# Side-chain changes in a minibinder against a YbjN domain-containing protein

The binder covered a stretch of β-sheet, with neighbouring loops and helical residues, on a YbjN domain-containing protein from Burkholderiales. Its first helix lay across the sheet, and one of its strands paired with the sheet's edge.

Target sequence: MAEAIRAAGCAVTPVERDGVIHLQSASHGVGFQVLWGNVMSPGRFADLTMSCAMRVQAGTLPEGLLGEWHRAKRFARAAQHGDFVALELDIVAAGGITQANLQVMMQLWVQMMGEFFLHLRSYSPAKSA

Starting binder, 63 residues: QRPYSRRGREERLRERARHYLVILLAENRRTGRTRAFAMIVPPGEVPEARRRVERAAREFAEQ

Backbone model:
């Protein structure tokens, strides 16, 4: 996993929290984590999630912004959880996954982060009132 | 097996999130167009980000 992150041009740092090691990285100047999912056997994960979370200052996200994201974009989901908005992408590794596929998924994730940040900076609601 | 549930997600996000999103909508008074203005910044930069986003939004509204 760390190799795929580095191949996408991102730095990676292992981080331990509550006895679980996950990966911390950044893209477009914003941090994200790789969160391990279910475990198939020791050292083998069935799935994982890339997660980029931000706290919404004053708790207000423009109405319709996330709905338009999901109407216009594939792959990564975005949701608000209290004062936080998170962009996330799941990877299922159960059944086997190649290193090449993992690298492509990481490149896709970096692209989805960039597209989400552009969406935040350029969102324009539909005028149909 | 926990990743499939949203319960407790806000607490986890509070621990992981290192950036703030400063965002607002503004409507251009001349054209009626509406758009978002946003910055993503570390916590220490939030006051300056608010000033910048509010200024950009105001300038857009008055063009």
């Amino acid at each position: 996993m760390a190799e795929a992150i580095r191949a996408a041009g991102c730095a990676v740092t292992p981080v331990e929290r509550d006895g679980v090691i996950h990966l911390q990285s950044a893209s477009h100047g914003v941090g994200f984590q790789v969160l391990w999912g279910n475990v198939m056997s020791p050292g083998r994960f069935a799935d994982l999630t890339m997660s980029c979370a931000m706290r919404v200052q004053a708790g207000t996200l423009p109405e319709g912004l996330l709905g338009e994201w999901h109407r216009a974009k594939r792959f990564a989901r975005a949701a608000q959880h209290g004062d936080f908005v998170a962009l996330e992408l799941d990877i299922v590794a159960a059944g086997g996954i190649t290193q090449a596929n993992l690298q492509v998924m990481m490149q896709l994730w970096v692209q989805m982060m960039g597209e989400f940040f552009l969406h935040l900076r350029s969102y324009s609601p539909a005028k149909s009132a | 097996q926990r990743p499939y549930s949203r319960r407790g997600r806000e607490e986890r996000l509070r621990e992981r999130a290192r950036h703030y999103l400063v965002i607002l909508l503004a409507e251009n008074r001349r054209t009626g167009r509406t758009r978002a203005f946003a910055m993503i910044v570390p916590p220490g930069e939030v006051p300056e980000a608010r000033r910048r986003v509010e200024r950009a939004a105001r300038e857009f509204a008055e063009q």

All structures and outcomes described here were computed predictions, and none was measured. Each mutant was built on and compared with the best design so far, called the template.

## 1. A17E and I23M

The A17E/I23M mutant ranked worse. Binder A17 had nestled against target A53, M54 and F84, whereas glutamate found no stable partner. M23 kept target P62 and added L65 and L120. Placing a charge beside a nonpolar patch may have outweighed that gain.

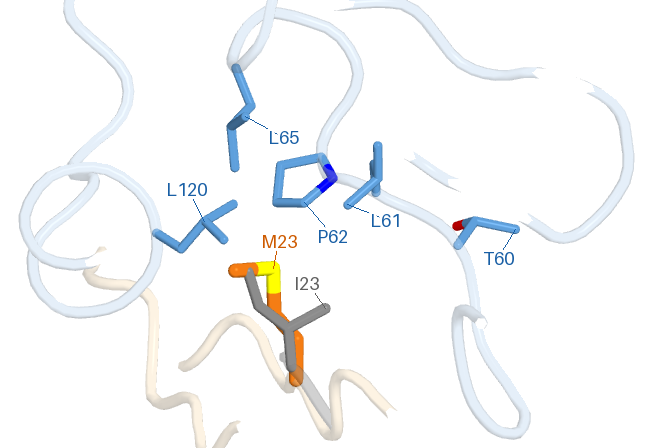
I23M, with the old side chain in gray, the new in orange, and target residues including P62, L65 and L120 in blue. Here and below, any dashes link polar atoms that lie close in one sampled model; the discussion ignores those that don't recur across predictions.

## 2. R16K and L21Y

R16K with L21Y was predicted to be damaging. Lysine lost the arginine's hydrogen bonds to target Q33 and S51. Tyrosine reached target L61 and L65, but the binder's second strand lost backbone bonds to target Y123 and S124, perhaps displaced by the larger ring.

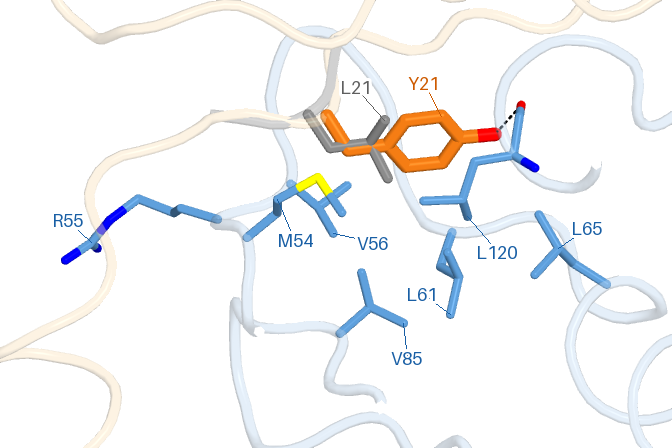
L21Y near target M54, L61, L65 and L120.

## 3. L13F and A36S

L13F with A36S was predicted to be advantageous, and both entered the template. Phenylalanine retained the leucine's contacts with target H81 and F84 and extended to A53 and A86. Serine added hydrogen bonds to the backbone of target L120, S122 and Y123. Fuller coverage of the sheet, a better-anchored loop, or both could explain the gain.

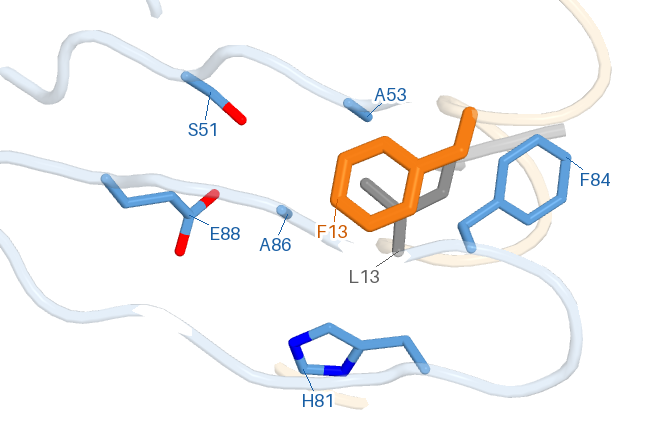
L13F beside target A53, H81, F84 and A86.

## 4. R16L and L21Q

The predicted effect of R16L with L21Q was strongly negative. L16 kept target Q33 but left R17. Glutamine lost the contacts that binder L21 had made with target M54 and V56, along with backbone pairing to Q57. A polar amide probably suited this hydrophobic site poorly.

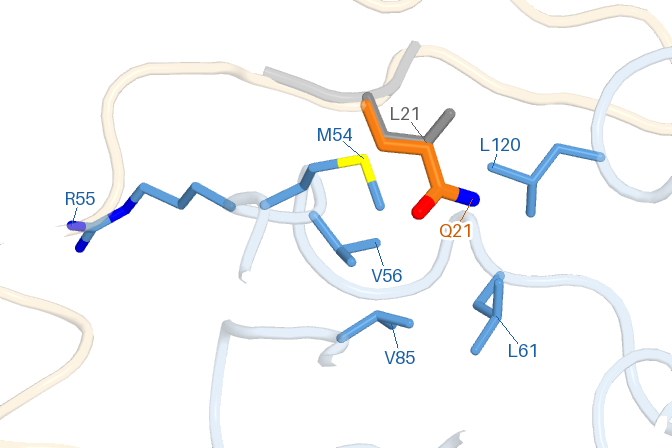
L21Q among target M54, V56 and L120.

## 5. Q1Y and F13L

Combining Q1Y with the reversion F13L ranked worse. Tyrosine exchanged target V39 for N38 and a hydrogen bond to D47, while leucine gave up target A53 and A86. This was consistent with a useful ring at binder position 13, although the reversion was not tested alone.

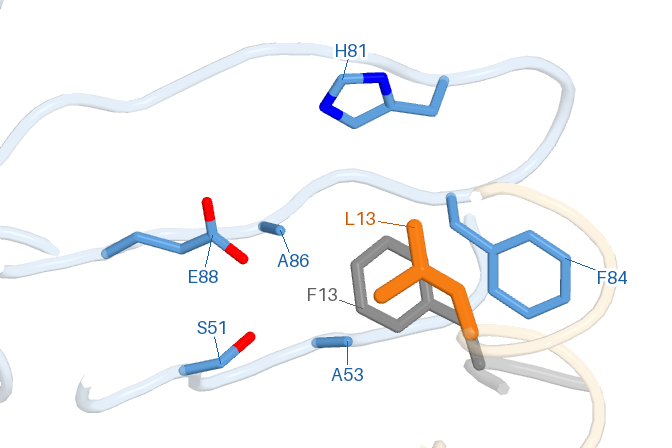
F13L beside target A53, H81, F84 and A86.

## 6. E10Y and I23V

E10Y with I23V was predicted to be tolerated, leaving the template unchanged. Tyrosine stayed against target F84, added H81 and hydrogen-bonded to D83. The shorter valine kept target P62 but lost L120. The changes may have offset each other, or each may have mattered little.

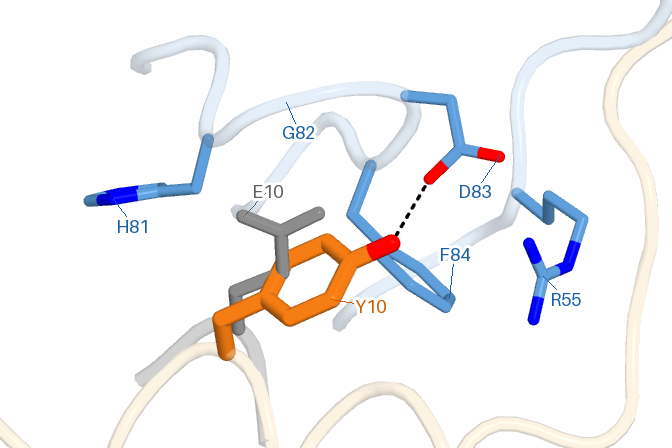
E10Y near target H81, D83 and F84.

## 7. L21K and A38K

The L21K/A38K mutant ranked far worse. It could not be placed reliably on the target, so its contacts were unknown. Both original side chains had touched target L120, and burying charged lysines there was probably costly.

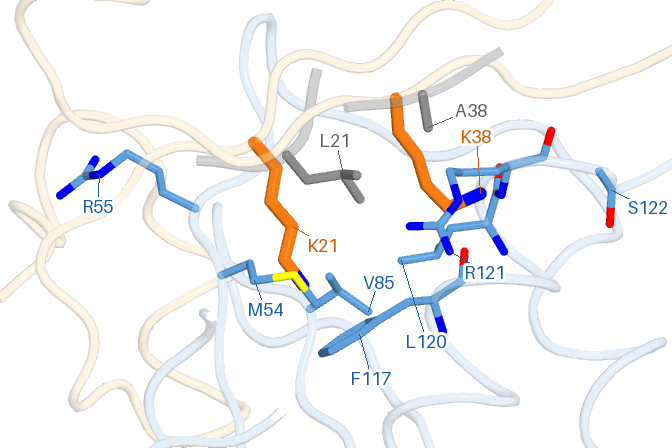
L21K and A38K overlaid on the template's pose, near target M54, L120 and R121.

## 8. A17M and R33N

A17M with R33N was predicted to be severely damaging. Methionine kept target A53 but traded F84 for Q33, while binder position 33 made no persistent contact before or after. Limited room at binder position 17 was a plausible cause, though the contacts did not explain so large a drop.

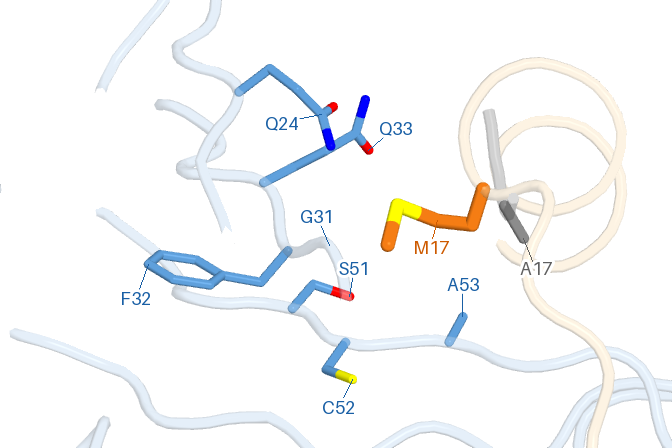
A17M near target Q33, S51 and A53.

## 9. L21Y and I40L

L21Y paired with I40L had a negative predicted effect. Tyrosine again reached target L61 and L65, and binder T34 again lost its backbone bond to target S124. L40 also lost target V30. The recurring pattern suggested that extra bulk at binder position 21 disturbed the neighbouring strand.

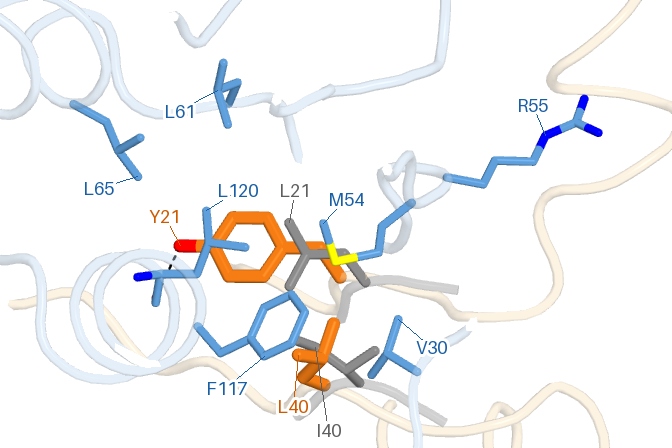
L21Y and I40L among target V30, M54, L65, F117 and L120.

## 10. P3L and R16H

The P3L/R16H mutant ranked about level with the template and was not kept. Binder position 3 only grazed target N38 in either form. Histidine retained target Q33 and removed a positive charge from beside target R17, with no evident net benefit.

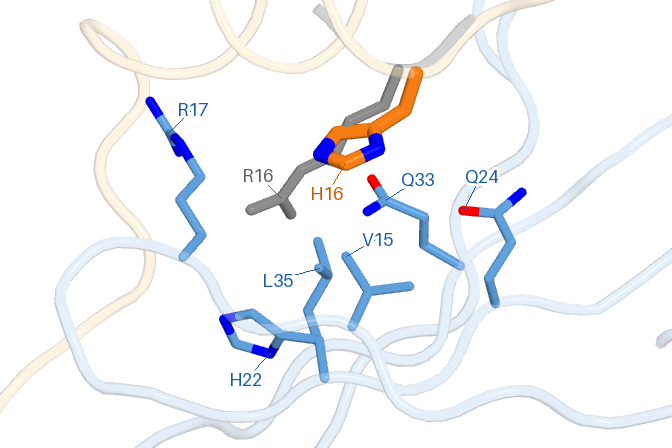
R16H near target R17, Q33 and L35.

## 11. L25V and I40V

Together, L25V and I40V ranked worse. V25 preserved contact with target P62 and P125, but V40 no longer reached target F117, and binder L21 lost target M54. The smaller side chain at position 40 probably left this hydrophobic cluster underfilled.

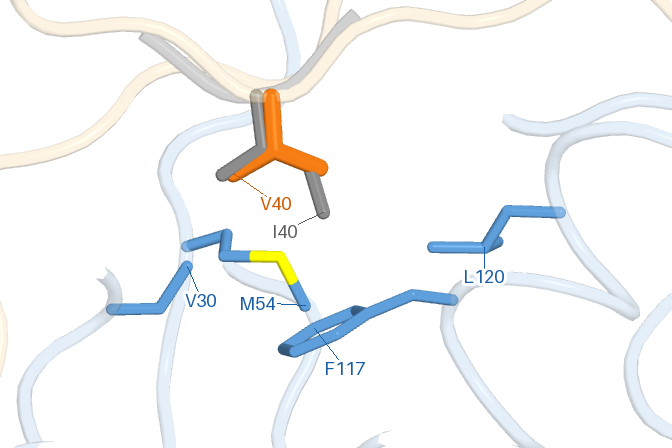
I40V beside target V30, M54 and F117.

## 12. R14W and H19Q

The predicted effect of R14W with H19Q was neutral, and the template stood. The binder shifted, with tryptophan covering target A53, H81 and A86 in addition to F84. Glutamine kept backbone pairing with target R55 but hydrogen-bonded to G31 and A53 instead of G29. Loss of the salt bridge between binder R9 and target E88 may have cancelled any gain.

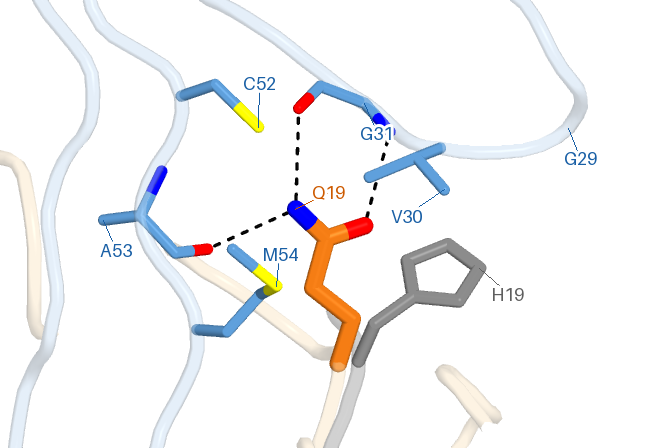
H19Q near target G29, G31, A53 and M54.

## 13. F13H and S36I

F13H with S36I ranked far worse. Histidine touched the same target residues as phenylalanine, though with a more polar ring. Isoleucine, lacking a hydroxyl, lost the serine's bonds to the backbone of target L120, S122 and Y123, and main-chain bonding to Y123 and S124 also disappeared. The contacts pointed toward binder position 36, but either change could have contributed.

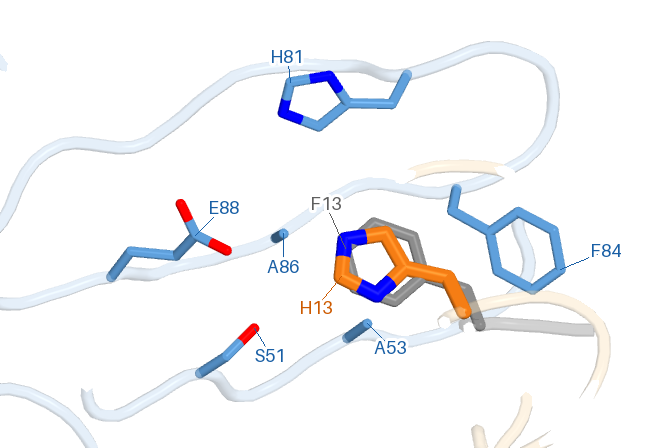
F13H beside target A53, H81, F84 and A86.

## 14. R9S and Y20R

R9S with Y20R was predicted to be tolerated but was not carried forward. Serine gave up the salt bridge to target E88. Arginine lay against target R55 and Q57 as tyrosine had, and a new hydrogen bond to Q57 may have balanced repulsion from R55.

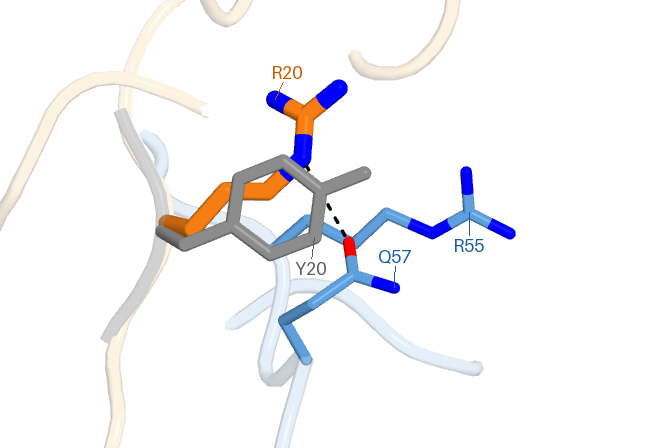
Y20R alongside target R55 and Q57.

## 15. R12F and T34E

The predicted effect of R12F with T34E was positive, and this mutant became the template. Binder R12 had only brushed target R17, whereas phenylalanine rested on target L35. Glutamate preserved the threonine's backbone bond to target S124 and contact with P125. Binder R6 also gained a hydrogen bond to target T49. The new nonpolar contact offered a likely explanation, although neither change was isolated.

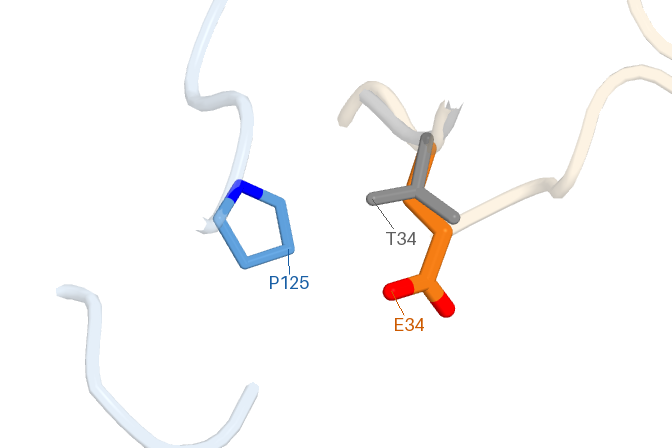
T34E next to target P125.

## 16. L21G and G32P

L21G with G32P was predicted to be highly damaging. No dependable binding arrangement emerged. Glycine removed the side chain that had sat among target M54, V56 and L120. Proline, at a position that had scarcely reached target K127, may have distorted the binder's second strand.

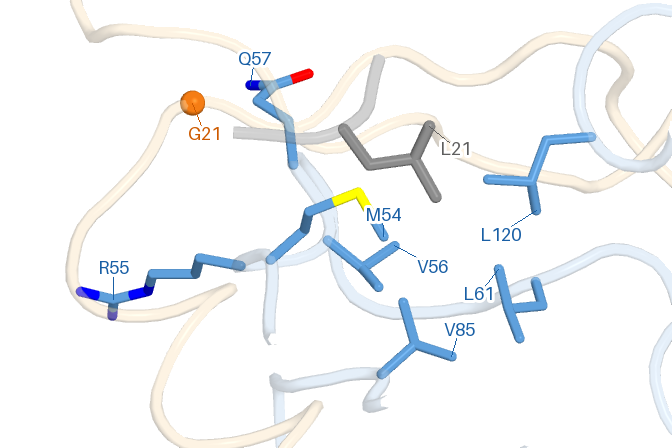
L21G overlaid on the template's pose, near target M54, V56 and L120.

## The final design and the target's preferences

The best design was mutant 15, which carried R12F, L13F, T34E and A36S. It ranked better than the start, and its interface was predicted with confidence.

Final sequence: QRPYSRRGREEFFRERARHYLVILLAENRRTGRERSFAMIVPPGEVPEARRRVERAAREFAEQ

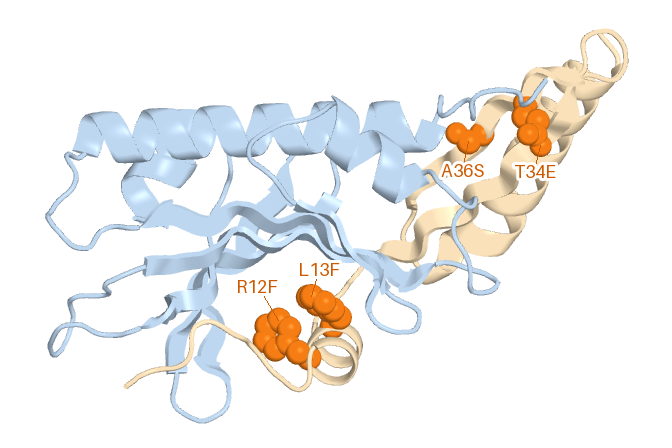
The final complex, with the target in pale blue, the binder in pale orange and the side chains changed from the start as orange spheres.

Because changes came in pairs, preferences at single positions remained inferences. The predictions favored a binder strand paired with target R55 and Q57, with leucine at binder position 21 and isoleucine at 40 filling the hydrophobic surface around target M54, F117 and L120. On the binder's helix, they favored phenylalanines at 12 and 13, covering target L35 and the patch around A53 and F84. Small residues suited two other binder sites: alanine at 17, and serine at 36, where a hydroxyl could bond to the target's backbone.

Binder positions 9, 10, 14, 16, 19 and 20 each accepted a substitution without net gain. The predictions disfavored mutants with polar, charged, bulky or absent side chains at 21, larger ones at 17 or 36, or leucine or valine at 40.